# Side-chain replacements in a minibinder against a bacterial SnoaL-like protein

The target is a bacterial SnoaL-like domain-containing protein.

Target sequence: MDDYTALDPFFDVIRRGLDGLVDGDHFFDFFADDAVTEYVVTVPGYPRQVDSRAALMDLYRPYGDTIRLTGADDLRVHHDREQGVVVLEYRCHGKLVATGAPYQNRFVSIITIQDRKIVHWRDYLDSLAVVTALGS

Starting binder sequence: SEFLRNLVMVAYRAFIALSQVSGLIRKIEDNPSPSDTQKEILKRLKRLKAANIKVLQEAHEIMELYEAQ

Modelled complex:
Amino acid sequence: MDDYTALDPFFDVIRRGLDGLVDGDHFFDFFADDAVTEYVVTVPGYPRQVDSRAALMDLYRPYGDTIRLTGADDLRVHHDREQGVVVLEYRCHGKLVATGAPYQNRFVSIITIQDRKIVHWRDYLDSLAVVTALGS
Amino acid sequence: SEFLRNLVMVAYRAFIALSQVSGLIRKIEDNPSPSDTQKEILKRLKRLKAANIKVLQEAHEIMELYEAQ
Repeated sequence: MDDYTALDPFFDVIRRGLDGLVDGDHFFDFFADDAVTEYVVTVPGYPRQVDSRAALMDLYRPYGDTIRLTGADDLRVHHDREQGVVVLEYRCHGKLVATGAPYQNRFVSIITIQDRKIVHWRDYLDSLAVVTALGS
Repeated sequence: SEFLRNLVMVAYRAFIALSQVSGLIRKIEDNPSPSDTQKEILKRLKRLKAANIKVLQEAHEIMELYEAQ
């Protein structure tokens, strides 16, 4: 079994932000099979996008080897009901696993929902957050 | 300081490498019937993972020493 528990605070803040809009028991279940996830800003080591739920799950499998999240907060929700688009602003914090250094990042996620599933996710984040944490 | 900035960038490269190597390890582990060659590749990938963790830890120690003087 894959272990995604290092991402639990992120999964929880997204569930709260999409409350009532998506179906599924777990974060990845919110996605359509062929949902596209795009990293609009450069995330070193990540592709520009992945083209399925399965590919997204594969991308996140090693997350906890590097970062363990401990909280997420400052959620703001902007919902365009007519176009089925939700914009979430939020903060995540945790630690770098190898050193214990504190880690924080800020996100804007632009999420397109069709038929109670995520079909497109566009992610913006602070590409320097890890650099900042490594220098702390 | 230029010294600390350069050292942070050394650590950052190891952080990225650690993430990439961890992904490669999981891809090999997805095979339920690995060949002897795949078992050897996995062993060496785990050594690469440990090496990058050590780089991160040593860089942290050097930064602390530099800042203490």

Every structure here is a computed model of the complex, and every binding outcome is predicted from those models rather than measured.

## The target's C-terminal end and its Gly45 loop

The first design carries M63K, in the binder's second helix, and the predicted consequence is a gain in binding over the starting sequence. Met63 only grazes the target's Leu134 and Gly135, whereas Lys63 rests against Gly135 and hydrogen-bonds to the backbone of Ser136. An amine on a flexible chain plausibly suits the exposed backbone at this end of the target. This design becomes the template, the best so far, on which the next replacement is made.

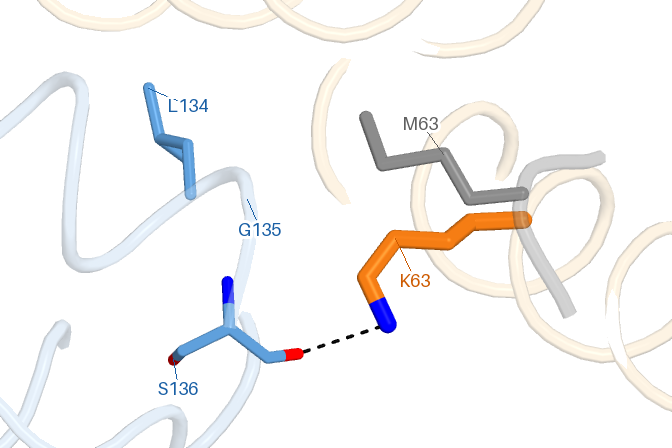
M63K beside target Leu134, Gly135 and Ser136, with the old side chain in gray, the new one in orange and the target's residues in blue. Dashes in these pictures mark polar contacts in a single prediction; only those that persist from model to model count as bonds in the text.

Under Q20K, in the first helix, predicted affinity goes up. Gln20 hardly reaches Gly45, in a target loop, but Lys20 lies against it and hydrogen-bonds to its backbone. The binder's Ile16 also comes into contact with Gly45. Glycine leaves its main chain accessible, and the longer lysine seems better able to reach it. Lys20 joins the template.

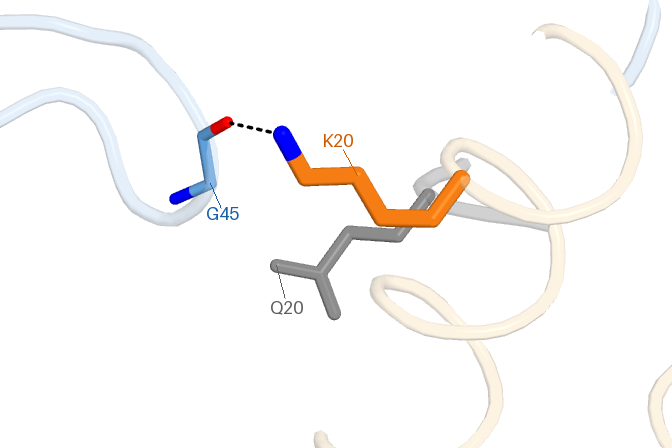
Q20K shown with Gly45 of the target.

## The Arg61–Asp65 helix and the edge near Ser136

The binder with R26E, also in the first helix, is expected to bind far less avidly than the template. Arg26 lies along the target's Arg61 and forms a salt bridge with Asp65. Glu26 pairs with Arg61 instead, but this puts its carboxylate close to that of Asp65, and the binder's Ile16 loses touch with Gly45. Repulsion from Asp65, where there had been attraction, probably outweighs the new ion pair. The template keeps Arg26.

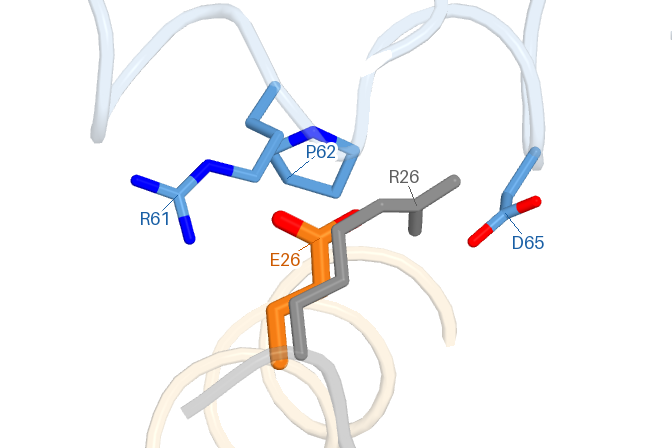
R26E alongside target Arg61, Pro62 and Asp65.

The E64R design, altered in the second helix, is predicted to associate with the target about as readily as the template. Glu64 just brushes the target's Ser136, and Arg64 finds no lasting partner, although the neighboring Lys63 adds a hydrogen bond to the Gly135 backbone and a contact with Ser136. Tolerance of a full charge reversal suggests that position 64 lies outside the working interface. The replacement is not kept.

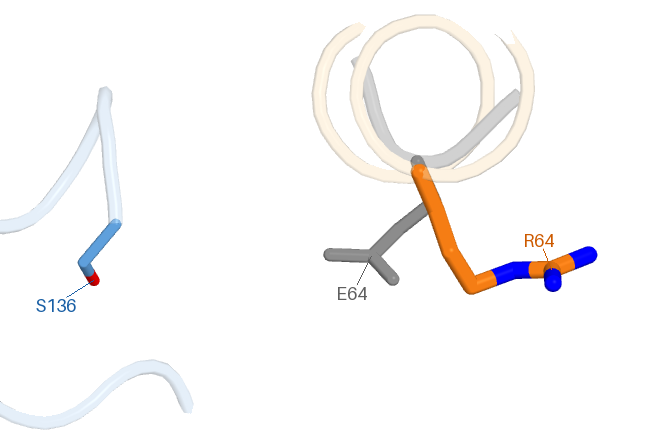
E64R shown with target Ser136.

## The Ala98 and Pro44 loops

Against the template, Q57M in the second helix is predicted to make a far poorer binder. Gln57 hydrogen-bonds to the backbone of Ala98, in another target loop. Methionine is of similar size but cannot donate that bond, which may explain the loss. The modeling does not settle on a reliable placement for this binder, so there are no new contacts to inspect. Gln57 stays.

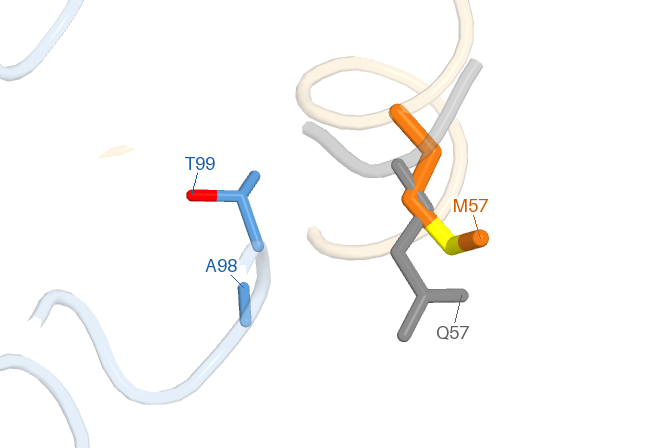
Q57M with target Ala98 and Thr99.

The next model combines D30S in the first helix with L56A in the second, and the pair appears to impair binding severely. In the template, Asp30 forms a salt bridge with the target's Arg61, and Leu56 sits against Ala98. Serine removes the charge and alanine most of the nonpolar bulk. Either loss could matter, but the replacements come together and the resulting complex is too uncertain to interpret. Neither is carried forward.

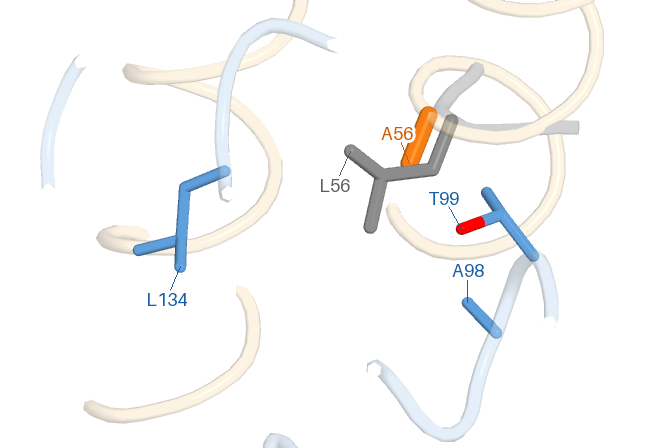
L56A with target Ala98, Thr99 and Leu134.

For I16W, in the first helix, the prediction is no real difference in complex formation. Ile16 contacts the target's Pro44 and Gly45, while Trp16 keeps Pro44 and trades Gly45 for Tyr46. There is evidently room for a large ring along this loop, but it seems only to exchange one modest contact for another. The template retains Ile16.

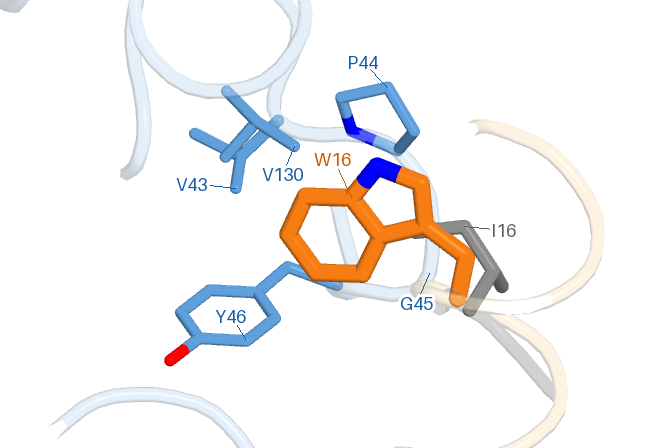
I16W among target Val43, Pro44, Gly45, Tyr46 and Val130.

With L56I, in the second helix, computed affinity rises. Leucine and isoleucine both sit against the target's Ala98, and elsewhere the binder's Ile16 loses its contact with Gly45, so the contacts do not explain the gain. Branching nearer the backbone may fit the local surface better, though that is conjecture. Ile56 enters the template.

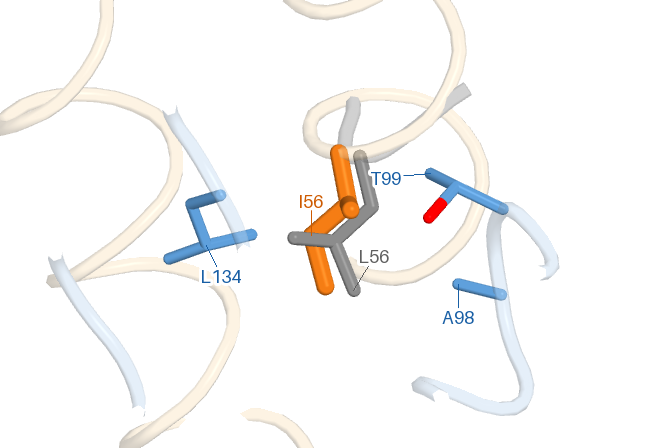
L56I with target Ala98, Thr99 and Leu134.

A binder carrying both I16T and K20L in its first helix is expected to hold the target much less avidly than the template. Where Ile16 rests on the target's Pro44, the smaller, more polar Thr16 only skims Pro44 and Gly45. Leu20 still meets Gly45 but cannot make the lysine's hydrogen bond to its backbone. The hold on this loop probably loosens in both nonpolar and polar terms, although the share of each is unknown. Both replacements are dropped.

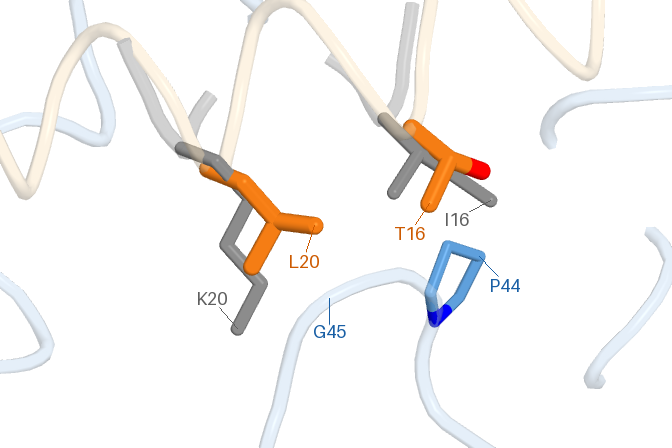
I16T and K20L beside target Pro44 and Gly45.

## Around Asp65 and Gly135

The design with R26Y in the first helix and E64Q in the second is predicted to associate more readily than the template. Here Arg26 contacts the target's Arg61 and Pro62, hydrogen-bonds to the Arg61 backbone and forms a salt bridge with Asp65. Tyr26 still covers Arg61 and Pro62, gives up the backbone bond, and engages Asp65 through a neutral hydrogen bond. It may benefit from satisfying Asp65 without bringing a positive charge next to Arg61.

Neither Glu64 nor Gln64 makes a persistent contact with the target. That makes tyrosine the likelier source of the gain, but no design tests it alone. Both replacements pass into the template.

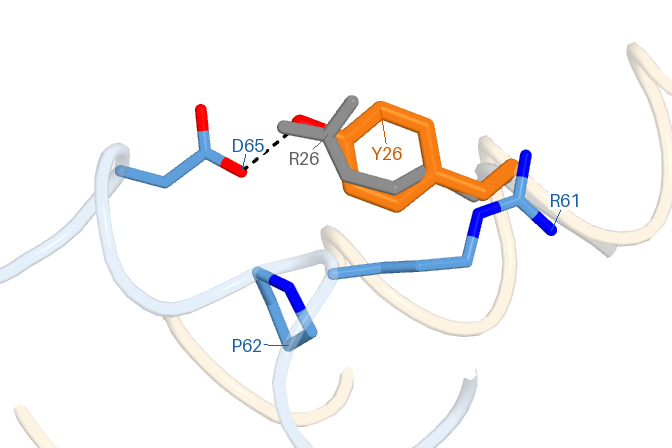
R26Y alongside target Arg61, Pro62 and Asp65.

Against this template, K63M, which restores the starting residue in the second helix, is predicted to leave binding essentially unchanged. Lys63 lies against the target's Gly135 and Ser136 and hydrogen-bonds to their backbone. Met63 only grazes Leu134 and Gly135, and the binder's Val8 loses contact with those same residues. The contacts would suggest a loss, as would the earlier gain from M63K, so they do not account for this result. The lysine's advantage may depend on the rest of the interface, which has since changed. The template keeps Lys63.

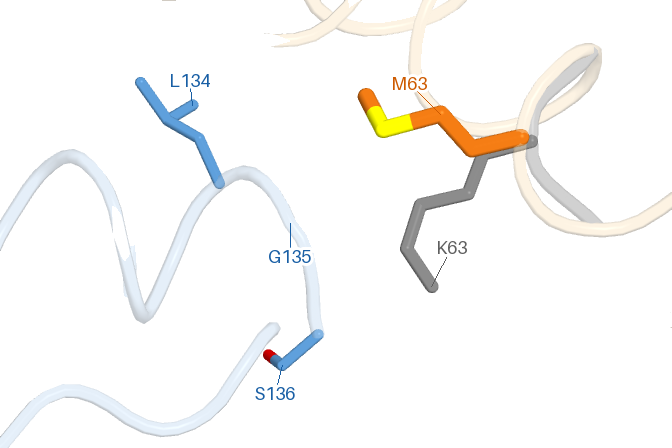
K63M beside target Leu134, Gly135 and Ser136.

## The nonpolar patch by Thr66 and its rim

Modeled together, F15Y in the first helix and K63G in the second appear to weaken binding greatly. Phe15 nestles among the target's Thr66, Ile67 and Val130. Tyr15 keeps Thr66 but otherwise shifts to Leu96 and Leu134, while Gly63 has no stable contact. The rearrangement spreads: binder Val8 and Ala11 lose Leu134, and Ile16 loses Pro44. In exchange, binder Ala11 meets Gly135, and Tyr12 and His60 hydrogen-bond to the target backbone at Pro44 and Ser136, respectively.

A hydroxyl may be poorly accommodated in this largely nonpolar patch, and glycine may destabilize the helix as well as removing the lysine's contacts. The two effects cannot be separated here, and the template stands.

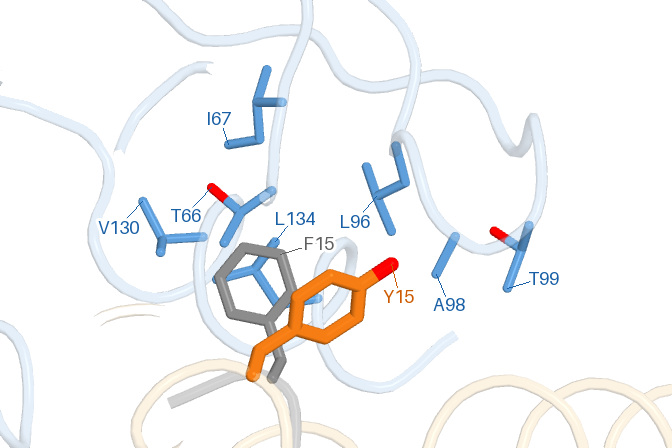
F15Y among target residues including Thr66, Ile67, Leu96, Val130 and Leu134.

For S22V, in the first helix, the predicted consequence is a loss of binding. Ser22 touches the target's Pro62 and Asp65 and hydrogen-bonds to the latter. Valine keeps the contacts without the bond, while binder Tyr26 loses Pro62 and Ile16 loses Pro44. A small hydroxyl seems to suit the neighboring carboxylate better than a branched hydrocarbon, which may also nudge the helix out of place. Ser22 remains.

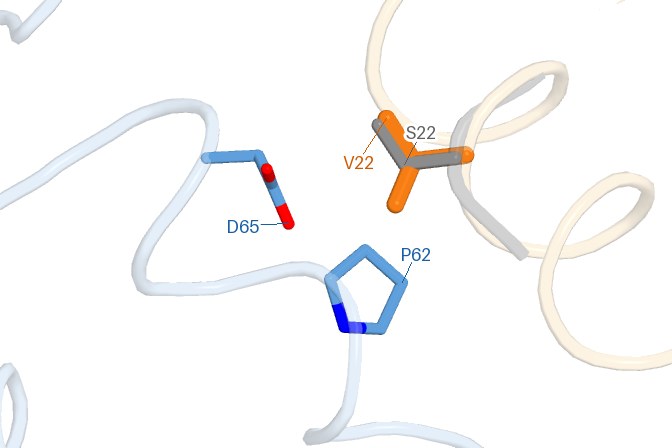
S22V with target Pro62 and Asp65.

Under S19E, one turn earlier in the same helix, modeled affinity holds roughly steady. Ser19 is only marginally in touch with the target's Pro62 and Thr66. Glu19 makes fuller contact with Pro62, but the binder's Ser22 loses its hydrogen bond to Asp65, and the two changes may offset each other. The template keeps Ser19.

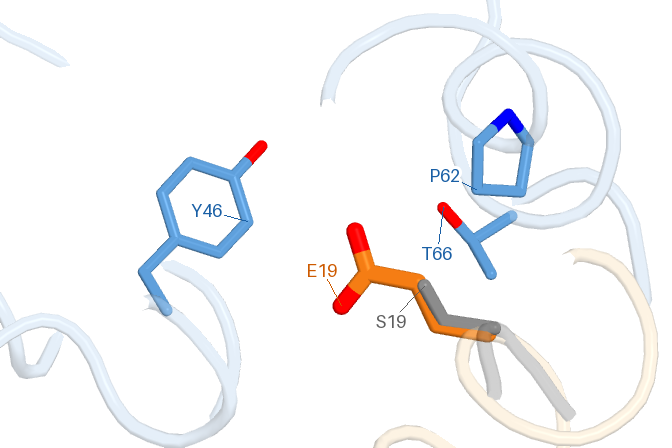
S19E with target Tyr46, Pro62 and Thr66.

The binder with F15L and K20D, both in the first helix, is expected to bind less avidly than the template. Leu15 retains the target's Thr66 but no longer reaches Ile67 or Val130. Asp20 scarcely meets Gly45, and its short, acidic side chain cannot donate the hydrogen bond that lysine makes to the backbone. An underfilled patch and a released loop are both plausible causes, and this design does not distinguish them. Neither replacement is kept.

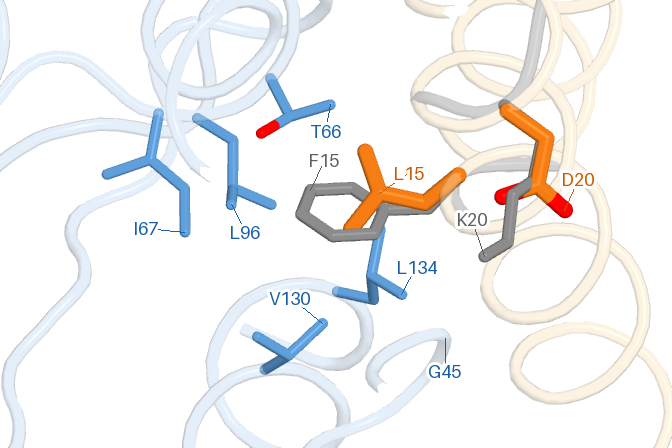
F15L and K20D with target residues including Gly45, Thr66, Ile67 and Val130.

Compared with the template, Q57Y in the second helix is predicted to give a much poorer binder. Gln57 fits against the target's Ala98 and hydrogen-bonds to its backbone, whereas Tyr57 makes only glancing contact. Tyrosine has a donor, but its rigid ring presumably holds the hydroxyl out of position. Together with Q57M, this points to a need for a donor with glutamine's reach and geometry. Gln57 is retained.

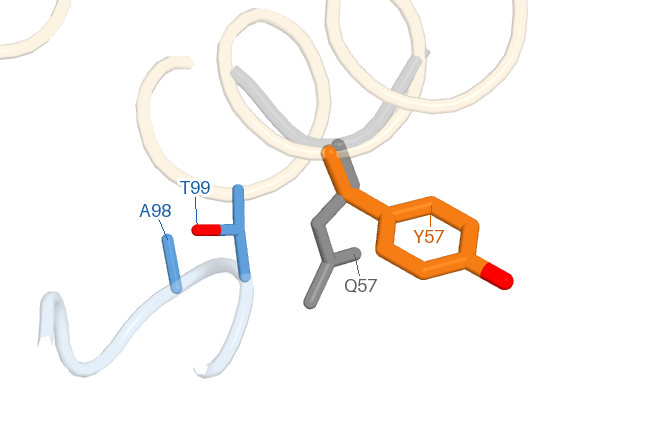
Q57Y with target Ala98 and Thr99.

## The interface as a whole

The best design of the series carries Q20K, R26Y, L56I, M63K and E64Q. It is predicted to bind far better than the starting design, and its interface is modeled with confidence.

Final binder sequence: SEFLRNLVMVAYRAFIALSKVSGLIYKIEDNPSPSDTQKEILKRLKRLKAANIKVIQEAHEIKQLYEAQ

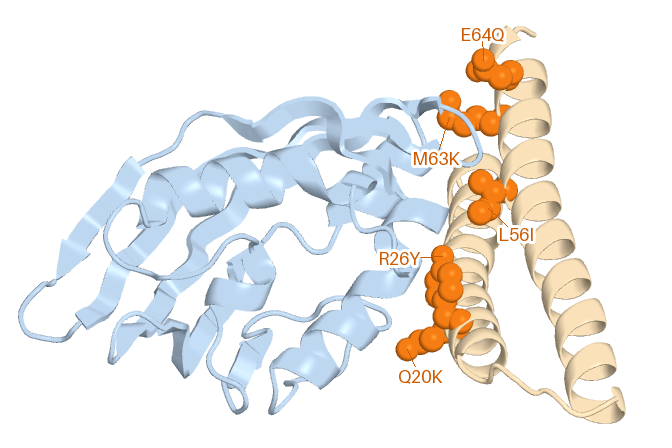
The whole final complex, with the target in pale blue, the binder in pale orange and the side chains that differ from the start as orange spheres.

The predictions favor a nonpolar face on the binder's first helix. Val8, Ala11 and Tyr12 cover the target's helix from Val130 to Gly135, Leu18 meets Thr66, and Phe15 spans Thr66, Ile67 and Val130. Of these binder positions only 15 is varied, and phenylalanine remains the safest choice, with the caveat that tyrosine and leucine each appear alongside another replacement. Position 16 accepts isoleucine or tryptophan against the target's Pro44, and on the second helix isoleucine is preferred to leucine at 56, against Ala98.

Around that face, the models favor hydrogen-bond donors directed at the target's loop backbone. The clearest case is binder Gln57 at Ala98, followed by Lys20 at Gly45. Lys63 helps in one setting and is dispensable in another, while positions 19 and 64 tolerate the changes tried. The target's Asp65 is best served by Ser22 and Tyr26, and the best model also retains salt bridges from binder Lys49 to Asp65 and from Asp30 to Arg61.

The predictions argue against an acid at binder position 26, valine at 22, and methionine or tyrosine at 57. They also disfavor trimming positions 30 and 56 together, or giving up the bulk at 16 along with the donor at 20.